A tryptophan on a β-strand is the most distinctive residue of this site on poly(3-hydroxybutyrate) depolymerase. A tyrosine shares its strand, and acidic side chains dot the surrounding strands, loop and helix.

Target sequence: MSNIDIHAYHKLSHEEALNAADELSVDLADKFGINYGWEDEVIHFERPGVNGQIEVKDSELRIKANLGFMLMMLKQPIEQEIVRYLREHFGCEFEQV

The starting design was an 85-residue minibinder: EPPERLVYRVIVRDARRFRRELRRLLRGRSRRIFAEMTPLPDGTVEIDLYRRGRGRPRVREVDMSDEEFSEERRRRIEEIVEELQ

Co-folded model of the target and the binder:
């Protein structure tokens, strides 16, 4: 079983970071058919075989997801899209070091 | 036999603005409201709003595709949120 756990570092205000999380969730829903919902300031994703969330923190968005065996082929495309979208539209940085 | 769960099916032209308005109204609330989006051929978006739960959905459709951003639209969204509580 593989997990997605991405730390997207941002210099956005809290409200802008919430908007970024929402925009990302829409992009993922459009491209991967994933439903999302809010609980306070946490976004939750679900579809059969996918469970995940986006947490909005002071200096990062943390995207965590658990993928079932039948959807393992989606791990890399989803990770790549998260990184691409947040980098291009919100200037997020991703830790390599 | 299984309990029904309320689903609001909202049709909007600008889904990003709608979601932004919805999120602001949900701030400070502890109840999870899910949004399922379906783009339609005419350029509008169908957004199903519901609470997590089991049961047969009872769908209530609301067409906001002709509405521009306004306080009236915000009030309509707030009413939906209150009914989903």
């Amino acid at each position: 079983m593989s997990n997605i756990d991405i730390h997207a570092y941002h210099k956005l205000s809290h409200e802008e970071a919430l908007n970024a999380a929402d925009e990302l969730s829409v992009d993922l829903a459009d491209k991967f058919g994933i439903n999302y919902g809010w609980e306070d300031e946490v976004i939750h994703f679900e579809r059969p075989g996918v469970n995940g969330q986006i947490e909005v923190k002071d200096s990062e968005l943390r995207i965590k997801a658990n993928l079932g065996f039948m959807l393992m082929m989606l791990k890399q495309p989803i990770e790549q899209e998260i990184v691409r979208y947040l980098r291009e539209h919100f200037g997020c940085e991703f830790e390599q070091v | 036999e299984p309990p029904e769960r309320l689903v609001y099916r909202v049709i909007v032209r600008d889904a990003r603005r709608f979601r932004r308005e919805l999120r602001r109204l949900l701030r400070g609330r502890s109840r999870r409201i899910f949004a399922e989006m379906t783009p339609l051929p005419d350029g509008t978006v169908e957004i199903d709003l519901y609470r997590r739960g089991r049961g047969r959905p009872r769908v209530r459709e609301v067409d906001m595709s002709d509405e521009e951003f306004s306080e009236e639209r915000r009030r309509r969204i707030e009413e939906i949120v209150e009914e989903l509580q």

All structures and outcomes were computed rather than measured, with each replacement judged by how a structure predictor rated the interface.

## Trial 1: R23K

R23, in the binder's first helix, was replaced with lysine, keeping its positive charge. It had no assignable contacts, because the starting design could not be placed reliably on the target. The modelled interaction got weaker. The variant's placement was also uncertain, so no contact explained the loss, and the starting design remained the current lead.

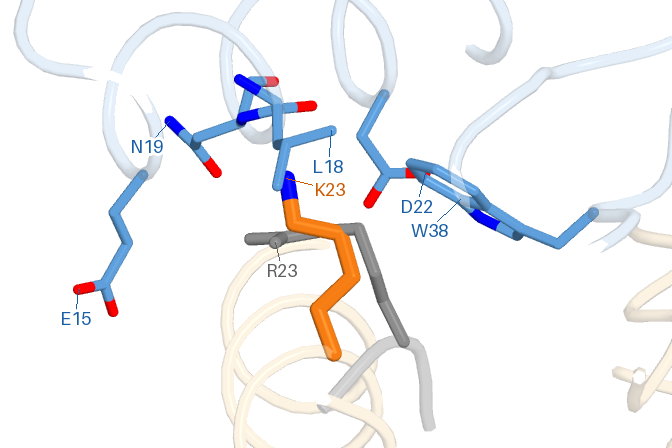
R23K is shown with the old side chain in gray, the new one in orange, and target residues E15, L18, N19, D22 and W38 in blue. These views use one predicted model apiece and draw its polar contacts as dashes; the description keeps to bonds found in a majority of the models.

## Trial 2: I33R

On the binder's second strand, I33, also without known partners, became arginine. This brought a predicted loss and was dropped. There was still no dependable binding position to interpret, though a long, charged residue may suit this strand less than a hydrophobic, β-branched one.

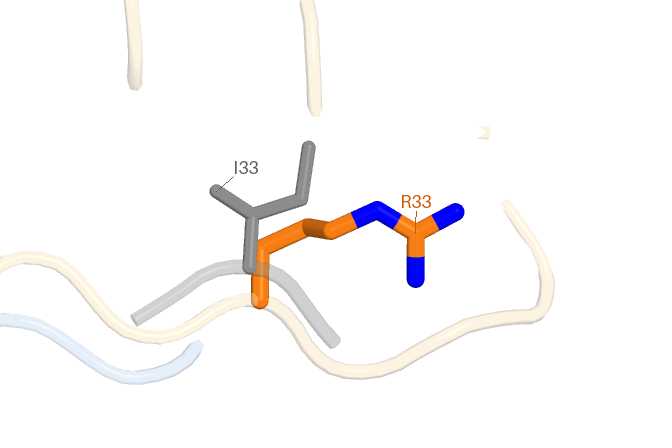
I33R is shown with the old binder laid onto the new pose and no target residue close enough to draw.

## Trial 3: A35M

Further along that strand, methionine replaced A35, whose contacts were likewise undefined. The predicted gain was large, and the variant became the current lead. The binder now took a definite position, with M35 packing against target Y36 and their backbones hydrogen-bonded. Alanine could make the same backbone bond, so the longer hydrophobic side chain probably supplied the packing that held the strands together.

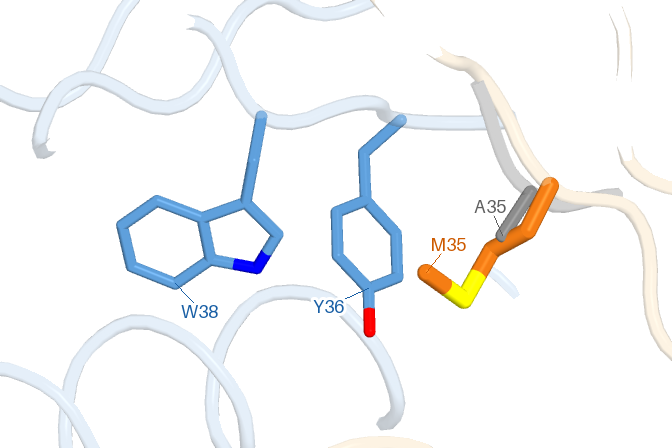
A35M is shown beside target Y36 and W38.

## Trial 4: R32P

Binder R32, in the loop before the second strand, lay against target E39 and H44 and formed a salt bridge with E39. Replacing it with proline made the modelled interaction stronger, and R32P was carried forward. P32 kept the packing without the salt bridge, while binder R16 lost its contact with target E23. Proline restricts the backbone and may have steadied the entry to the strand.

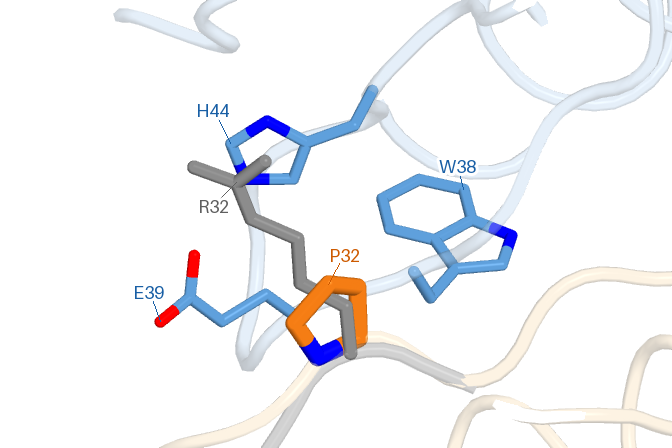
R32P is shown with target W38, E39 and H44.

## Trial 5: R24F

Phenylalanine replaced R24, a residue of the binder's first helix that only grazed target E15. The modelled interaction was essentially unchanged, and the current lead stood. F24 found no lasting partner, suggesting that the position offered an aromatic ring little to cover.

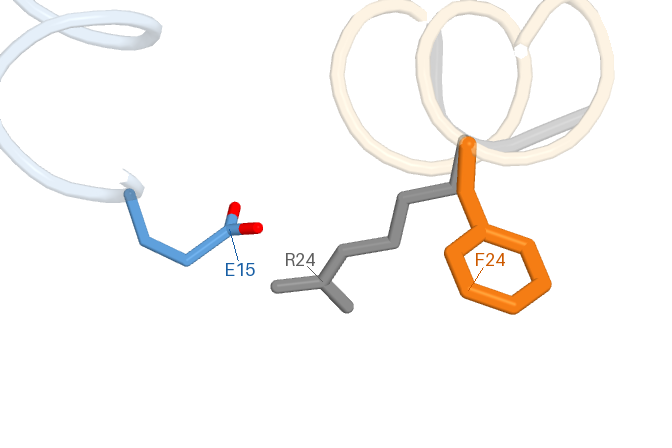
R24F is shown with target E15.

## Trial 6: E36T, Y50W and R52E

This trial combined E36T on the binder's second strand, Y50W on its third and R52E in a loop. E36 had rested against target N35, Y50 had hydrogen-bonded to it, and R52 had formed a salt bridge with target E46. Together they gave a predicted loss, and none was kept.

T36 still packed against target N35, W50 traded the hydrogen bond for packing, and E52 scarcely reached target E46. The backbone bond between binder I33 and target W38 also disappeared. Repulsion between the glutamates was a plausible cause, but no replacement could be singled out.

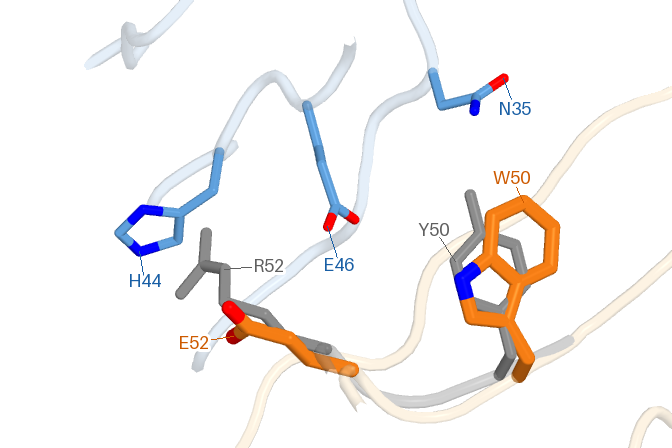
Y50W and R52E are shown with target N35, H44 and E46.

## Trial 7: R52N

Binder R52, the salt-bridge partner of target E46, was next changed alone to neutral asparagine. There was no clear predicted gain or loss, so arginine stayed. N52 made no persistent contact, and binder I33 lost its backbone bond to target W38, while binder Y50 gained a hydrogen bond to target E46. Either the lost contacts mattered little here or the new one may have offset them.

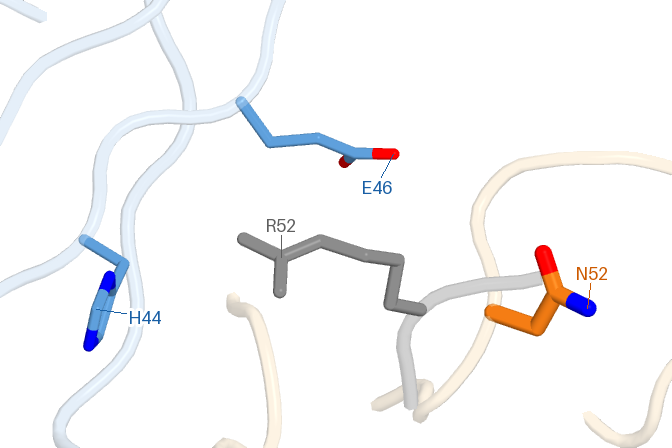
R52N is shown with target H44 and E46.

## Trial 8: I33V, E36D and E82D

I33V, E36D and E82D each shortened a binder side chain while preserving its character. On the second strand, I33 had a backbone bond to target W38 and E36 lay against target N35; E82, in the second helix, had no regular partner. The modelled interaction grew stronger, and all three entered the current lead.

V33 and D36 kept the same contacts and D82 stayed off the target, so these contacts did not explain the gain. Valine might have fitted the paired strands more neatly, but I33V was not tested alone.

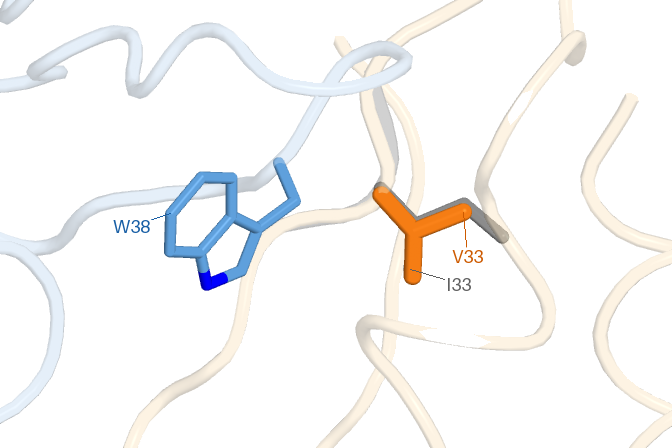
I33V is shown beside target W38.

## Trial 9: V33N

Binder V33, whose backbone bonded to target W38, became asparagine. A large predicted loss followed, and valine was retained. The binder could no longer be placed with confidence. Although the bond came from the backbone, the side chain evidently mattered: valine and isoleucine are hydrophobic and favor strands, which may explain why both asparagine and arginine fared worse.

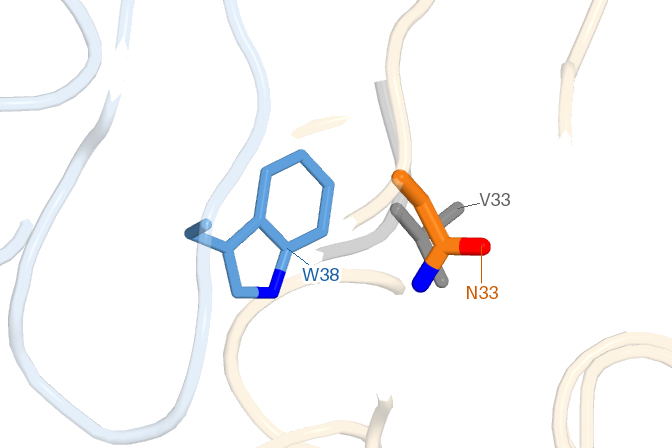
V33N is shown beside target W38.

## Trial 10: E72A

Alanine replaced E72, which sat in the binder's second helix without a stable target contact. The predicted interaction held level, and the replacement was not adopted. A72 made no lasting contact either, consistent with a position outside the interface.

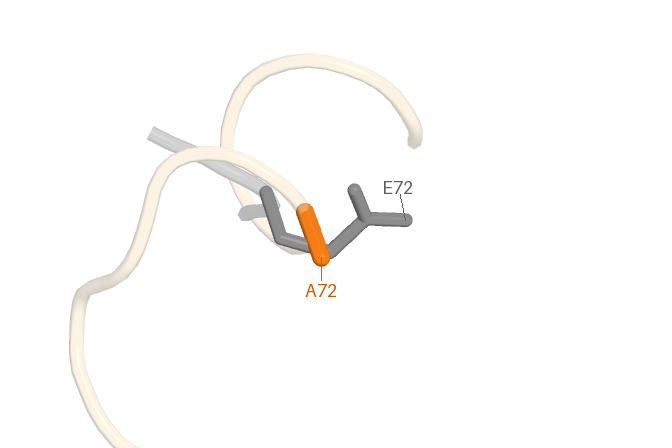
E72A is shown with no target residue near enough to draw.

## Trial 11: R31Q

Binder loop residue R31, which brushed target W38 and E39, was changed to glutamine. This made little difference to the modelled interaction, and R31 remained. Q31 touched the same residues just as lightly, so the positive charge apparently added little despite the nearby glutamate.

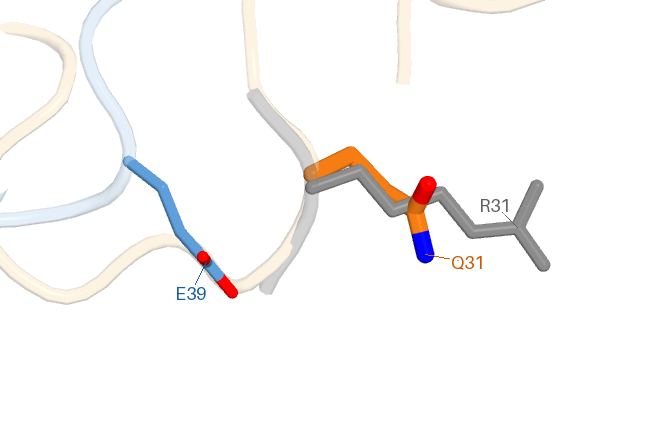
R31Q is shown with target E39.

## Trial 12: M35F, M37H and L49P

M35F and M37H on the binder's second strand were combined with L49P on its third. M35 had packed and backbone-bonded with target Y36, M37 had leaned on target V26, and L49 had no consistent target contact. The modelled interaction became much weaker, and the set was discarded.

The binder shifted on the target. F35 kept the contacts with target Y36 and reached W38, but H37 only skimmed target A29, D30, N35 and Y36. Binder R19 lost its hold on target E23 and V26, and binder R23 lost its salt bridge to target E15. P49 stayed off the interface, yet proline lacks a backbone NH and could have disturbed the binder's own sheet. Extra bulk at 35 or poorer hydrophobic packing at 37 could also have been responsible.

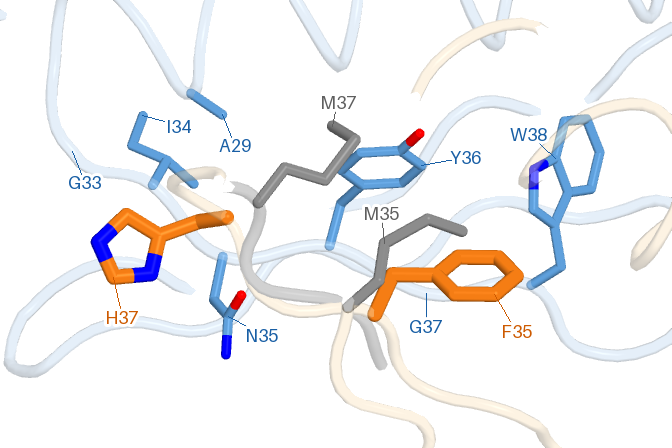
M35F and M37H are shown with target residues including A29, N35, Y36 and W38.

## Trial 13: R23P, R24K and F34W

R23P and R24K in the binder's first helix came with F34W on its second strand. R23 had formed a salt bridge with target E15 and lain against target L18 and W38, while R24 only grazed E15. F34 had nestled among target Y36, G37, H44 and E46. The result was a large predicted loss, leaving the current lead in place.

No reliable arrangement of the complex remained. Proline may have broken the helix, or tryptophan may have been too large for the space at 34; the trial could not separate these effects from that of R24K.

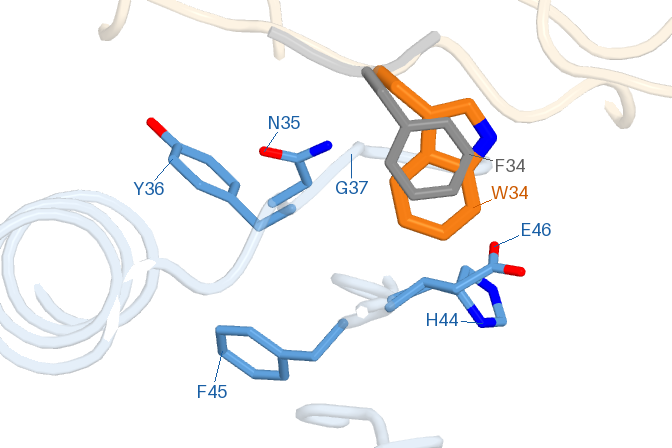
F34W is shown with target residues including Y36, G37, H44 and E46.

## Trial 14: R19N

Asparagine replaced R19, which reached from the binder's first helix to form salt bridges with target D22 and E23 and to pack against target V26. The modelled interaction weakened sharply, so R19 was kept. The variant had no well-defined position on the target. Short, neutral asparagine probably lacked both the charge and the reach to engage the target's acidic helix.

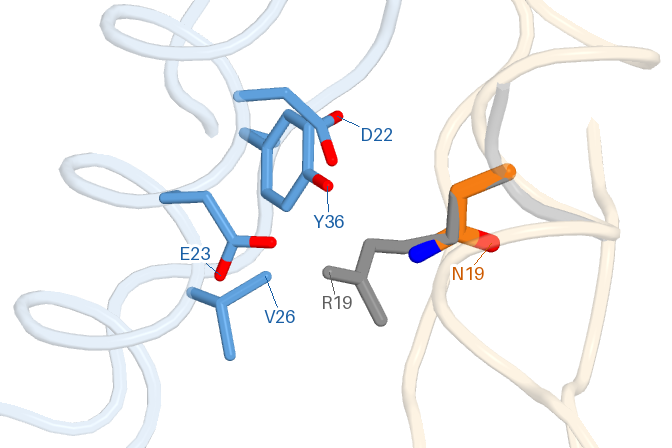
R19N is shown with the variant laid onto the earlier design's pose, beside target D22, E23, V26 and Y36.

## Trial 15: R24Q

Binder R24, with its glancing contact to target E15, became glutamine. Predicted binding stayed about the same, as did the current lead. Q24 had no steady partner, suggesting that the charge at this helix position contributed little.

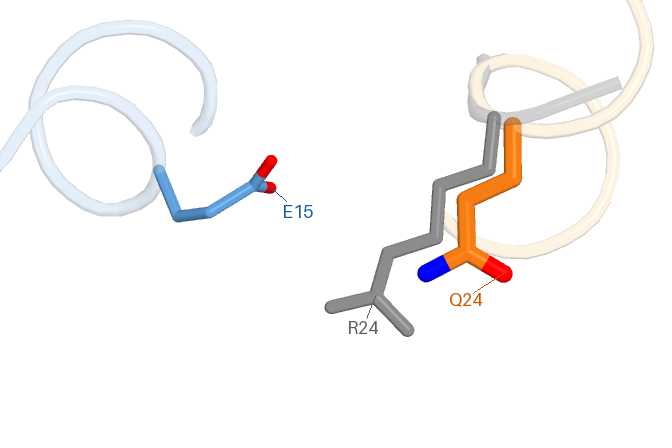
R24Q is shown with target E15.

## Trial 16: R24K

Lysine was then tried alone at binder R24, preserving the charge near target E15. The modelled interaction again hardly moved, and arginine stayed. K24 made no sustained contact, like phenylalanine and glutamine before it. This tolerance pointed to R23P, F34W or both as the likely source of the loss in trial 13.

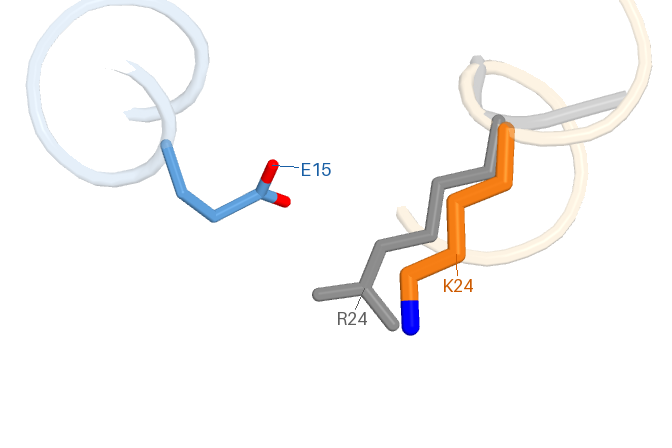
R24K is shown with target E15.

## Trial 17: R16N

In the current lead, R16 of the first helix formed a salt bridge with target E23. Its replacement with asparagine produced a predicted loss and was not kept. N16 did not engage the target, and binder R19 also lost its bridge to E23, although binder Y50 gained a hydrogen bond to target E46. The missing charge pairing along the target's helix probably outweighed that new bond.

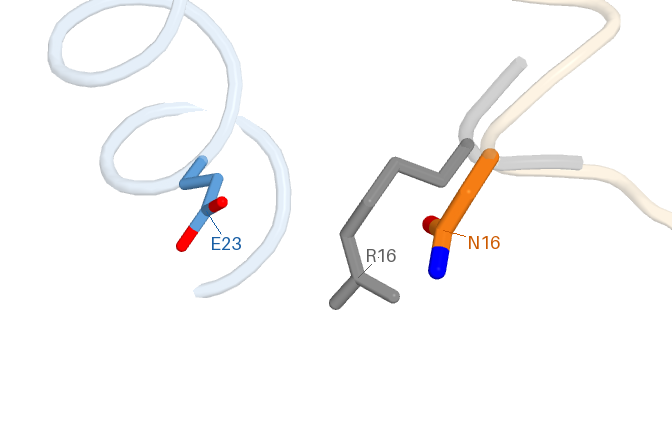
R16N is shown with target E23.

## Trial 18: F34Q

Glutamine replaced F34, the binder strand residue that covered target Y36, G37, H44 and E46. The predicted loss was large, and phenylalanine was retained. The binder's placement became uncertain. Glycine's lack of a side chain likely leaves a shallow hollow at target G37, which a flat ring would fill better than a flexible, polar chain.

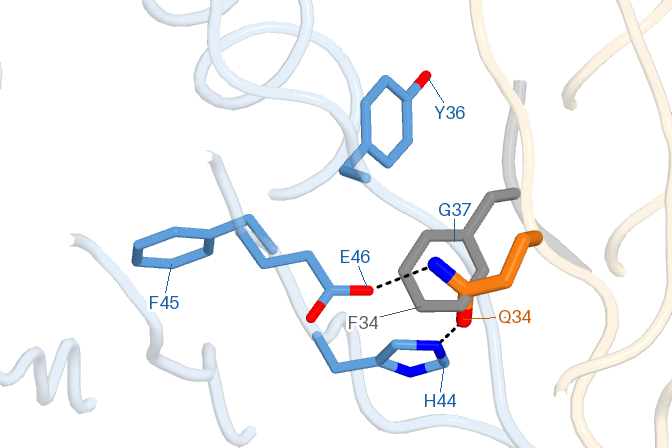
F34Q is shown with target Y36, G37, H44, F45 and E46.

## Trial 19: D36E

Binder D36, which rested against target N35, was returned to its original glutamate. The modelled interaction was much as before, and D36 stayed. E36 made the same contact, though binder L26 no longer packed against target W38. Since either acid served, the gain in trial 8 more likely came from I33V, E82D or both.

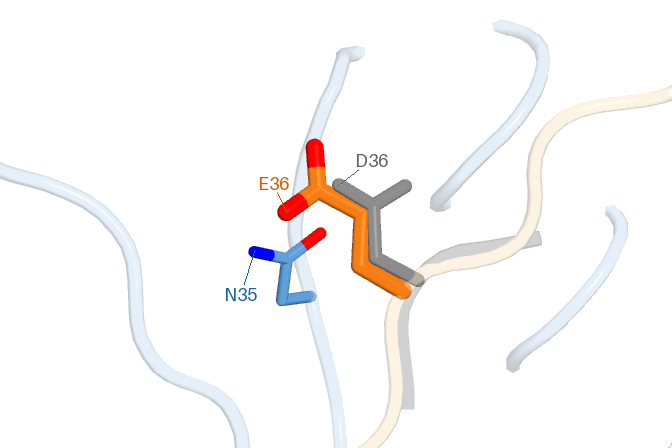
D36E is shown with target N35.

## What the target wants from a binder

The best design came from trial 8. It carried R32P, I33V, A35M, E36D and E82D, with a confidently modelled interface and a large predicted gain over the start.

Final sequence: EPPERLVYRVIVRDARRFRRELRRLLRGRSRPVFMDMTPLPDGTVEIDLYRRGRGRPRVREVDMSDEEFSEERRRRIEEIVDELQ

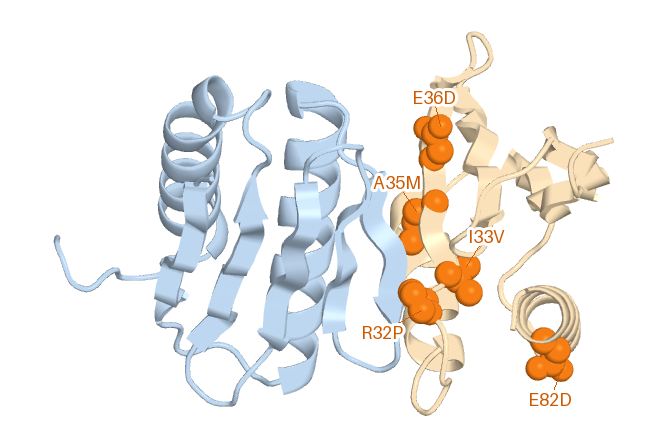
The whole final complex is shown with the target in pale blue, the binder in pale orange and the side chains that differ from the start as orange spheres.

The predictions favored a binder strand paired backbone to backbone with target Y36 and W38. It did best with a hydrophobic, β-branched residue at binder position 33, phenylalanine at 34 over target G37, and methionine at 35 against target Y36, preceded by proline at 32. Binder M37 on target V26 and binder Y50 on target N35 extended this surface, but neither was varied alone.

They also favored long, positive side chains facing the target's acidic helix: binder R19 at target D22 and E23, and binder R16 at E23. Binder R23, against target E15, L18 and W38, probably belonged with them, on less direct evidence. Binder L26, R27 and G28 added untested contacts around target E15, W38, D40 and E41. Binder positions 24, 31, 36, 52 and 72 tolerated the single replacements tried.

The predictions argued against polar or charged residues at binder position 33, glutamine at 34, and short, neutral side chains at 16 or 19. Proline within a helix or strand, bulkier aromatics at 34 or 35, and an acid facing target E46 also merited caution, although each lost only in combination with other replacements.